Client: The target is a DUF4440 domain-containing protein from Hyphomicrobiales, possibly just one domain of it: MKGRALATLLMGSWALTGSPAIADTTAEKAIRDALTRWTADFNARDASRICDLFAPDLRYDFRGQPERDFNAMCSGLKQALADRSKTLSYAFDIKEIIVSGDMAIVRLVWTSKLSRSDSGQVIETKEPGLDVFRRQPDGMWRISRYMAYEAP

The starting design is an 89-residue minibinder: MDKEEIVRLIEEGMRKAQLEKGEDISPEEAEALKRIAREAATIIQYNLEAYAYADSVGEDEGDYETYDALKRSLDEVIDDFAELLAKMR

Computed backbone of the complex, before any changes:
């Protein structure tokens, strides 16, 4: 049975508002899910959707690379997944998310693990960073600005 | 440009946006924005140093396009933070 209306009557501030808190919670979940899905795809070396996390107007800053757009990011990710001499995997730790309307900023730390096939050596690197997410016309949240550095 | 100057520029842009907002954000939001601004400054500094190192290896320094790209990144960050604050109204 649905007691939709009943439960609320209210209480319902919760039920009656499109408050920023409710929108923030939904947006936060979408953003966490997007990062989780991307990470799972990357670690499974599944390139089919690896660029979908990023907006077409992406500008990113990492390793001082001069090319900072969507094509550079997507090309680099596909090259990393195609390279058989190395295996790269990621995990992330979100430190905070601030959502405001159709925009959000995420502060997080990525941890990369690089395993070389010729030596078995594994190098672990922390990559503190910021993601600016924007809700796209299709309703999906995508990264429009990515910036990070490799911590010593 | 060093990290402290970058932090100052980001914080000034945020301060201007907050004044235009006309309503205080919560203390928790303010502290989170400070942490984000400091992280942005650290990232920009590291990327500027990486640009400078790559440019200096075996060649001339002073690549204006690299410096200009990094400065535009700072301006973009300031604009994004100002937009975020404006939307909190």

Where do they meet?

Consultant: The binder's second and third helices lie across the target's strands. There the target offers a hydrophobic patch of Ile98, Met103, Ile105, Leu130, Met147 and Tyr149, bordered by charged residues including Glu96, Asp102, Arg107, Arg134 and Arg145. All structures and outcomes here are computed predictions, untested by experiment.

Client: The first variant changes the binder's Glu39 to Met and Leu84 to Asn. Glu39 rests against target Arg107 and Leu130, and Leu84 against target Ile98, Ser100, Met103 and Ile105.

Consultant: It is predicted to bind far worse, with no reliable placement on the target. A polar Asn probably suits the hydrophobic patch poorly, though either edit could be responsible. The starting design remains the current lead.

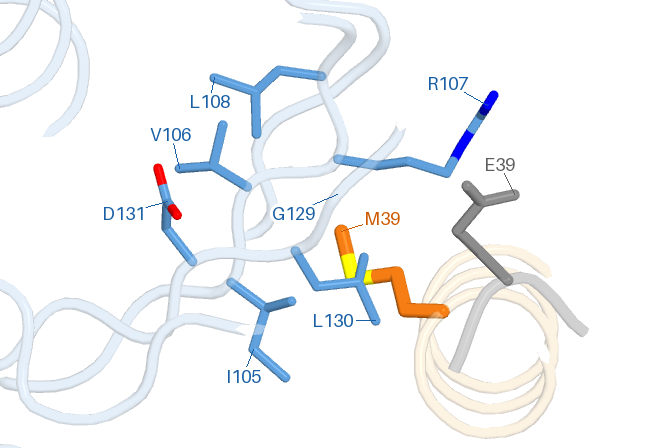
Glu39 to Met, with the variant laid onto the earlier pose near target Arg107 and Leu130; the old side chain is gray, the new one orange and target residues blue. In every panel, a dashed line is a polar contact in that particular model; the text follows the consensus of the predictions, so the two can differ.

Client: What about Ile36 to Val? This second-helix residue touches target Ile98, Ile105, Arg107 and Leu130.

Consultant: That variant is predicted to bind better and becomes the current lead. Val keeps only the contacts with Ile105 and Leu130. It is still branched and hydrophobic but one carbon smaller, so it may let the helix settle more comfortably.

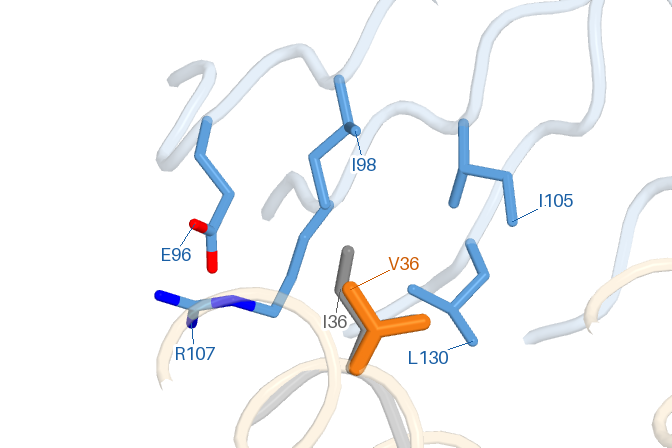
Ile36 to Val, with target Ile98, Ile105, Arg107 and Leu130.

Client: Next door is Arg35 to Tyr. The Arg forms a salt bridge with target Glu96, while lying near the like-charged target Arg107.

Consultant: Predicted binding is much worse, and no dependable pose emerges. Tyr cannot supply a positive charge for Glu96, which likely matters more than relief from repulsion. Arg35 stays.

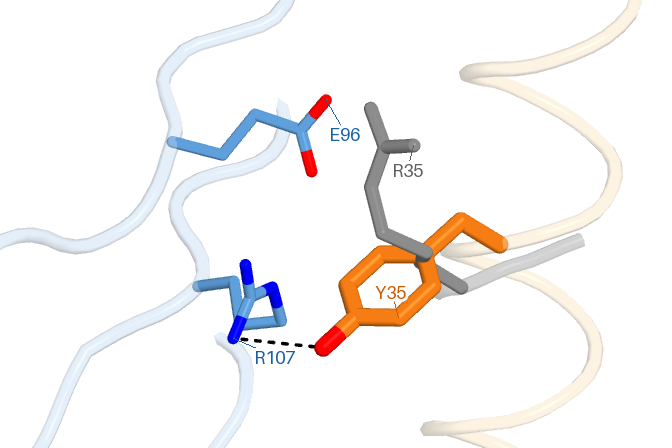
Arg35 to Tyr, with target Glu96 and Arg107.

Client: How about Leu84 to Phe with Met88 to Leu? Leu84 sits on the hydrophobic patch late in the third helix, and both residues have backbone hydrogen bonds with target Ser100.

Consultant: The pair is predicted to bind about as well as the current lead, so neither is kept. Phe adds target Val99 and Ala104 to the old contacts, and Leu88 leans on Ser100. Here, broader contact brings no net gain.

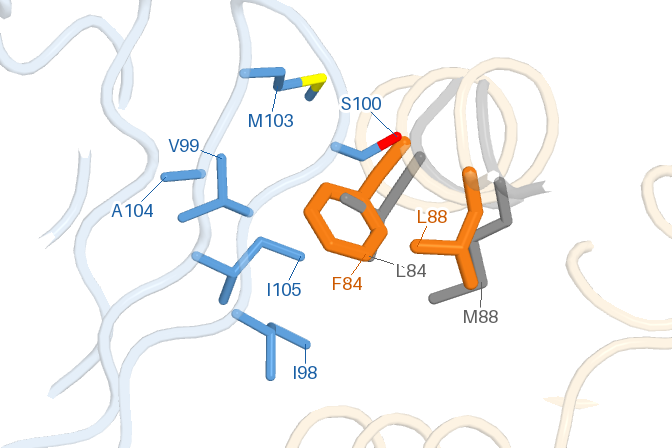
Leu84 to Phe and Met88 to Leu, with target Ile98, Val99, Ser100, Met103, Ala104 and Ile105.

Client: And Thr66 to Ala? That third-helix Thr has no lasting contact with the target.

Consultant: Predicted binding is essentially unchanged. Ala makes no contact either, which probably explains it, and the edit is dropped.

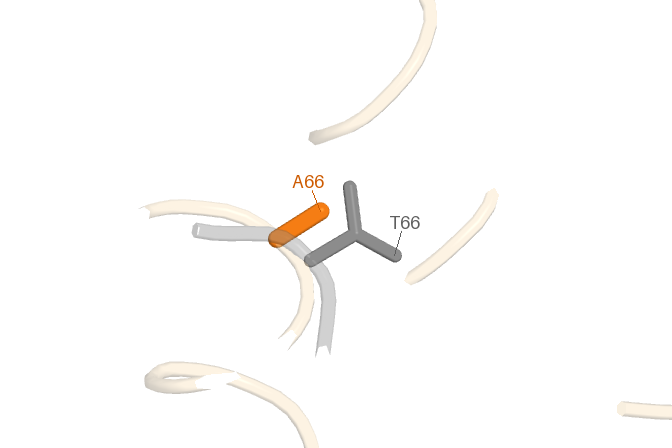
Thr66 to Ala, with no target residue near enough to draw.

Client: Suppose we combine Val77 to Ile with Leu84 to Phe. Val77 touches target Met147, and Leu84 covers the patch around target Ile105.

Consultant: This variant is predicted to bind worse and is set aside. Ile77 also reaches target Arg145, while Phe spreads as before. The larger Ile may crowd its spot, but it is not tested alone.

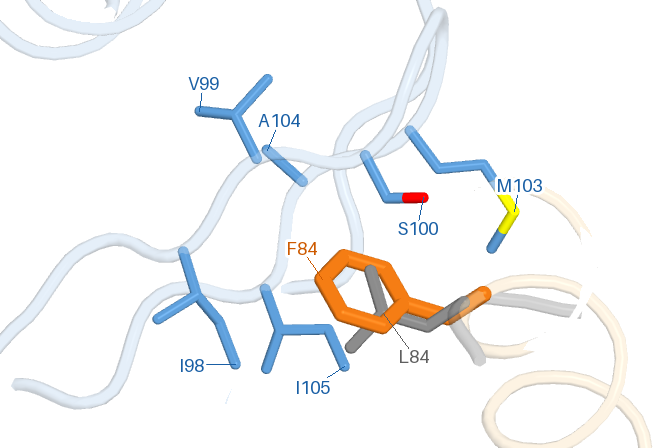
Leu84 to Phe, with target Ile98, Ser100, Met103 and Ile105.

Client: What happens with Lys87 to Phe? The Lys lies against target Ser100 and pairs with target Asp102.

Consultant: The design is predicted to bind far worse. Phe retains the packing and backbone hydrogen bond at Ser100 but loses the salt bridge. This acidic edge seems to need a positive partner, so Lys87 stays.

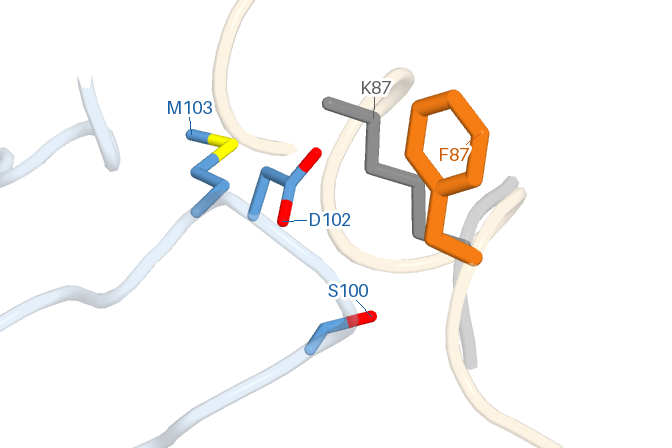
Lys87 to Phe, with target Ser100, Asp102 and Met103.

Client: Back on the second helix, consider Ala40 to Leu. The Ala only grazes target Leu130 and Met147.

Consultant: Predicted binding gets much worse, so Ala stays. Leu does press against Leu130, but its bulk probably obstructs close seating of the helix. A light contact need not mean there is room to fill.

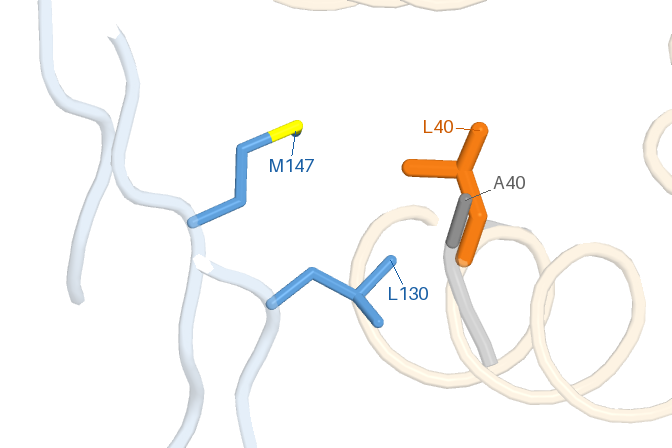
Ala40 to Leu, with target Leu130 and Met147.

Client: Now Tyr46 to Lys with Leu70 to Ile. Tyr46 lies on target Tyr149 and Pro152, while Leu70, in the third helix, makes no consistent contact.

Consultant: Together they are predicted to bind better, and both join Val36 in the current lead. Lys keeps Tyr149, plausibly through its long carbon chain, and lets go of Pro152. Ile70 brushes target Gly64, and the binder's Val36 regains target Ile98 and Arg107. That suggests a small shift in seating, which cannot be credited to either edit alone.

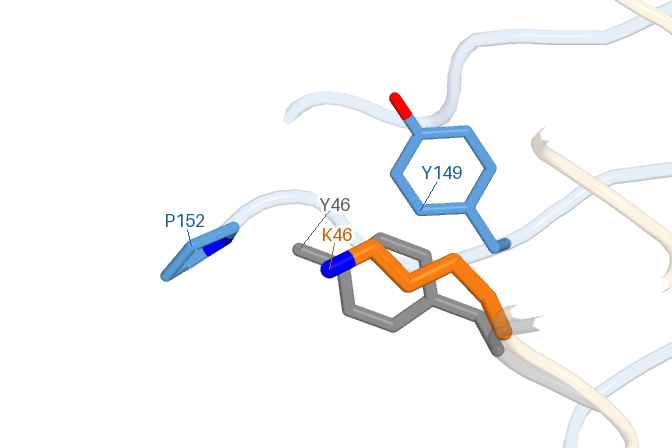
Tyr46 to Lys, with target Tyr149 and Pro152.

Client: Does Glu31 to Ala matter? That second-helix Glu stays clear of the target.

Consultant: The prediction is for much the same binding. Ala also stays clear, so this charge appears dispensable. The current lead stands.

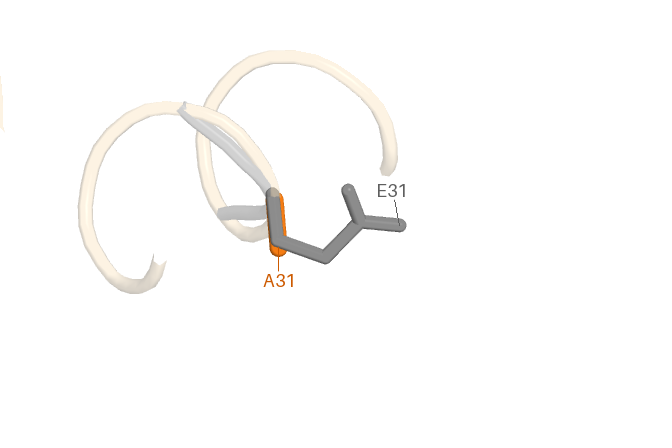
Glu31 to Ala, with no target residue within drawing range.

Client: Take Asp55 to Lys with Leu84 to Phe. Asp55, in the second helix, has no regular target contact, and Leu84 now touches target Ser100, Met103 and Ile105.

Consultant: That combination is predicted to bind far worse and is discarded. Phe makes its usual broad contacts, Lys55 makes none, and the binder's Val36 loses target Ile98 and Arg107. The charge reversal might disturb the binder itself, but the contacts do not explain so large a drop.

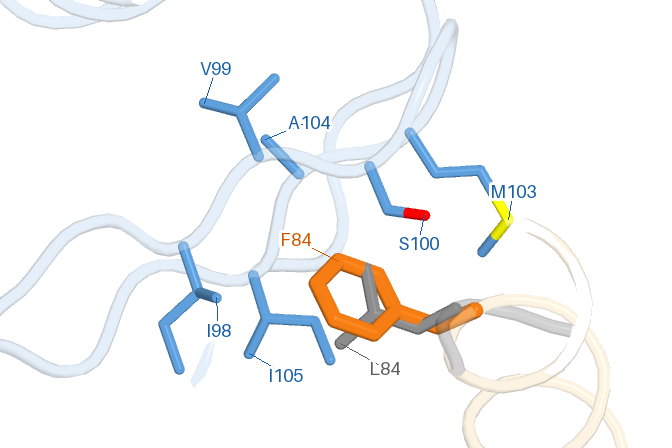
Leu84 to Phe, with target Ile98, Val99, Met103 and Ile105.

Client: What of Glu39 to Leu with Ala69 to Val? Glu39 meets target Arg107 and Leu130, and Ala69 meets target Pro66 and Glu67.

Consultant: No real change in binding is predicted, and neither is adopted. Leu39 adds target Gly129 and Tyr149, while Val69 trades Glu67 for target Arg68. The binder's Ile43 loses target Gly129 and Leu130, so packing may simply be redistributed. Position 39 apparently need not be acidic.

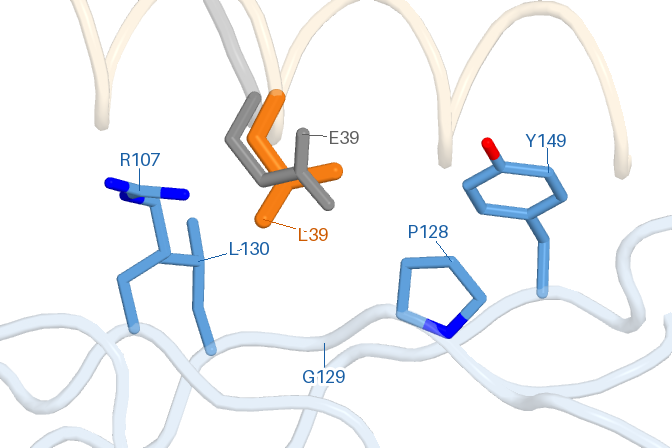
Glu39 to Leu, with target Arg107, Gly129, Leu130 and Tyr149.

Client: And Leu84 to Phe with Leu85 to Ile? Leu84 touches target Ser100, Met103 and Ile105, while its neighbor has no stable target contact.

Consultant: This pair is predicted to bind better, and both edits enter the current lead. Phe spans target Ile98, Val99, Ser100, Met103, Ala104 and Ile105, and the binder's Phe81 gains target Leu130. Ile85 stays off the target. Since Phe makes the same contacts in variants that do not improve, its value probably depends on context, perhaps on how Ile85 positions the helix.

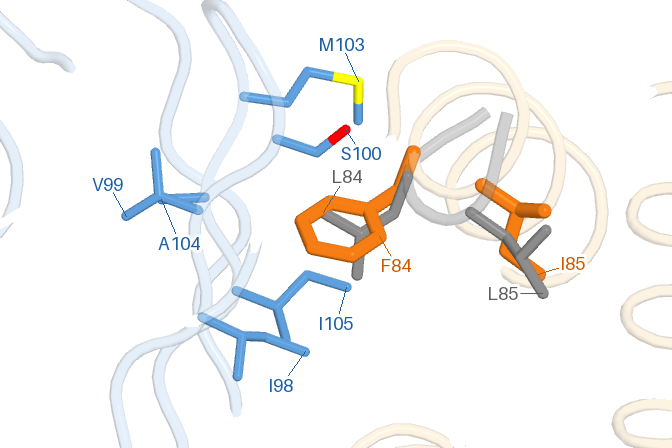
Leu84 to Phe and Leu85 to Ile, with target Ile98, Val99, Ser100, Met103, Ala104 and Ile105.

Client: How does Glu76 to Asp fare? This third-helix Glu forms salt bridges with target Arg68 and Arg145.

Consultant: It is predicted to bind about equally well. The shorter Asp holds Arg145 but loses Arg68, suggesting that the Arg68 bridge adds little. Glu is retained.

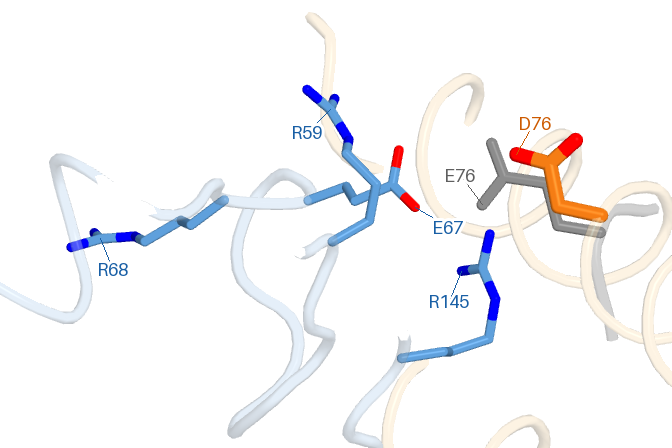
Glu76 to Asp, with target Arg68 and Arg145.

Client: Consider Asp2 to Thr with Thr66 to Ala. Asp2, at the binder's start, is off the interface, and Thr66 now just skims target Gly64.

Consultant: Predicted binding holds level, and neither edit is carried forward. Neither new residue has a steady target contact, so little seems to be at stake.

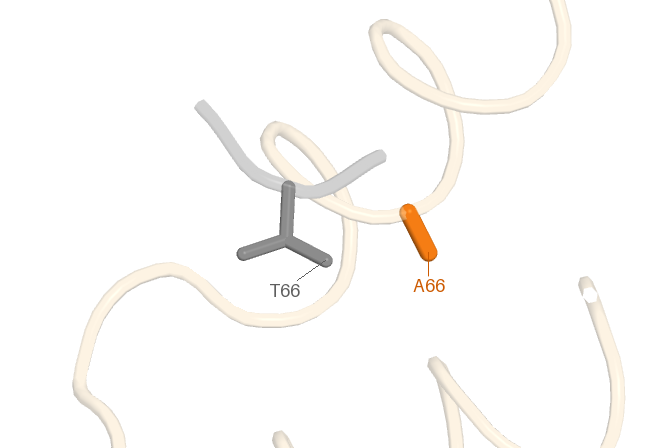
Thr66 to Ala, with the old binder laid onto the new pose and no target residue close enough to draw.

Client: What about Asp80 to Glu with Phe84 to Lys? Asp80 bridges target Arg134 and Arg145, and Phe84 covers the patch from target Ile98 to Ile105.

Consultant: The variant is predicted to bind much worse and is rejected. Glu80 keeps Arg134 and touches target Met103 but loses Arg145. Lys84 touches only target Ser100 and Met103. Putting a charge on the hydrophobic patch is a likely cost, though the lost bridge may contribute too.

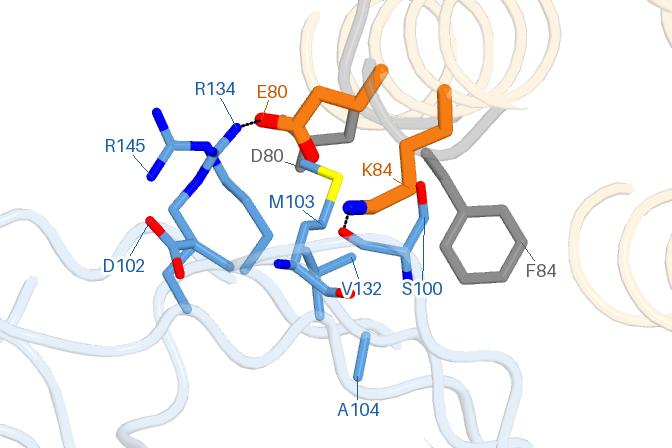
Phe84 to Lys and Asp80 to Glu, with target Ser100, Met103, Arg134 and Arg145.

Client: And the binder's Gly62 to Ala? It sits in a loop with no persistent target contact.

Consultant: Binding is predicted to stay about the same. Ala makes no contact either, and the loop seems to tolerate the added methyl. The current lead keeps Gly.

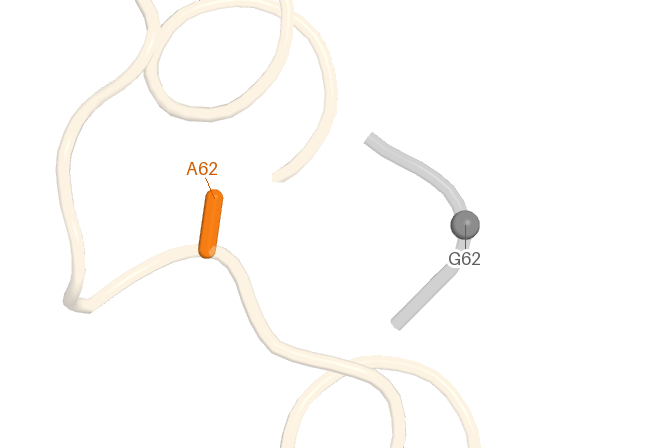
Gly62 to Ala, with the old binder laid onto the new pose and no target residue near enough to show.

Client: What if Thr66 to Ala accompanies Glu76 to Asp? Thr66 lightly touches target Gly64, and Glu76 pairs with target Arg68 and Arg145.

Consultant: The predicted binding is again comparable, so the current lead stands. Ala66 grazes Gly64 and Asp76 keeps only Arg145. Each edit is neutral alone, and they appear to remain so together.

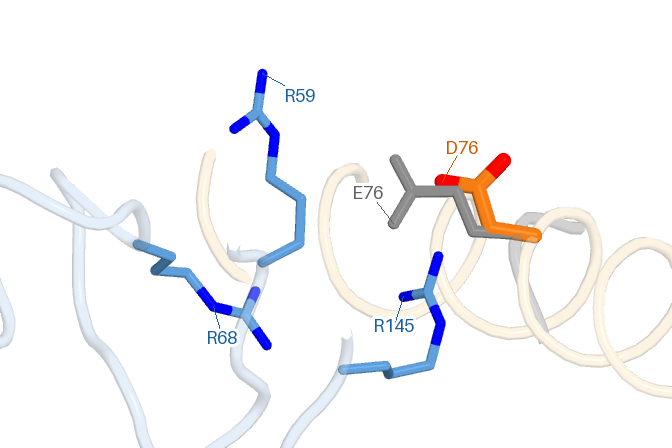
Glu76 to Asp, with target Arg59, Arg68 and Arg145.

Client: Which design comes out best overall?

Consultant: The one carrying Ile36 to Val, Tyr46 to Lys, Leu70 to Ile, Leu84 to Phe and Leu85 to Ile. It is predicted to bind far better than the start, with a confidently modelled interface.

Its sequence is: MDKEEIVRLIEEGMRKAQLEKGEDISPEEAEALKRVAREAATIIQKNLEAYAYADSVGEDEGDYETYDAIKRSLDEVIDDFAEFIAKMR

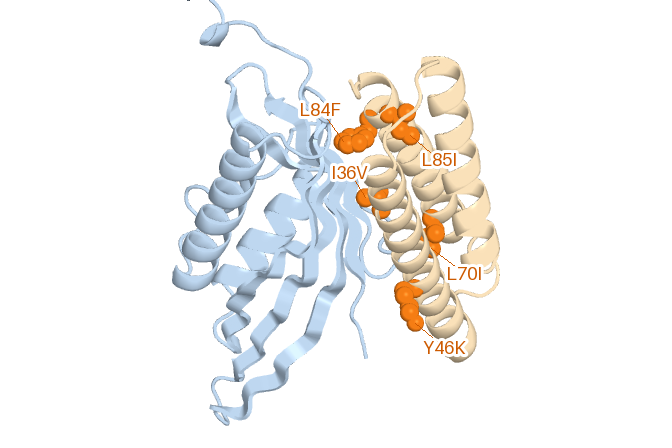
The whole final complex, with the target pale blue, the binder pale orange and side chains that differ from the start as orange spheres.

Client: So what does this target want from a binder?

Consultant: The predictions favor a closely fitted hydrophobic center with complementary charges around it. On the binder, that means compact Val36 over target Ile105 and small Ala40 beside target Leu130. Ile43, Ile44 and Val77 meet target Met147, and Phe81 meets target Ile105 and Leu130. Position 84 suits a large hydrophobic residue, with Phe favored alongside Ile85. Lys46 serves against target Tyr149, in company with Ile70.

At the rim, the predictions favor positive Arg35 and Lys87 facing target Glu96 and Asp102. The binder's acidic residues at 76, 80 and 83 meet target Arg145 and Arg134, with Glu or Asp acceptable at 76.

They argue against aromatic replacements at 35 and 87, and against bulk at 40. On evidence from paired edits only, they also disfavor a polar or charged residue at 84, Ile at 77, Glu at 80 and Lys at 55. Extra contacts alone are no reliable guide to better predicted binding.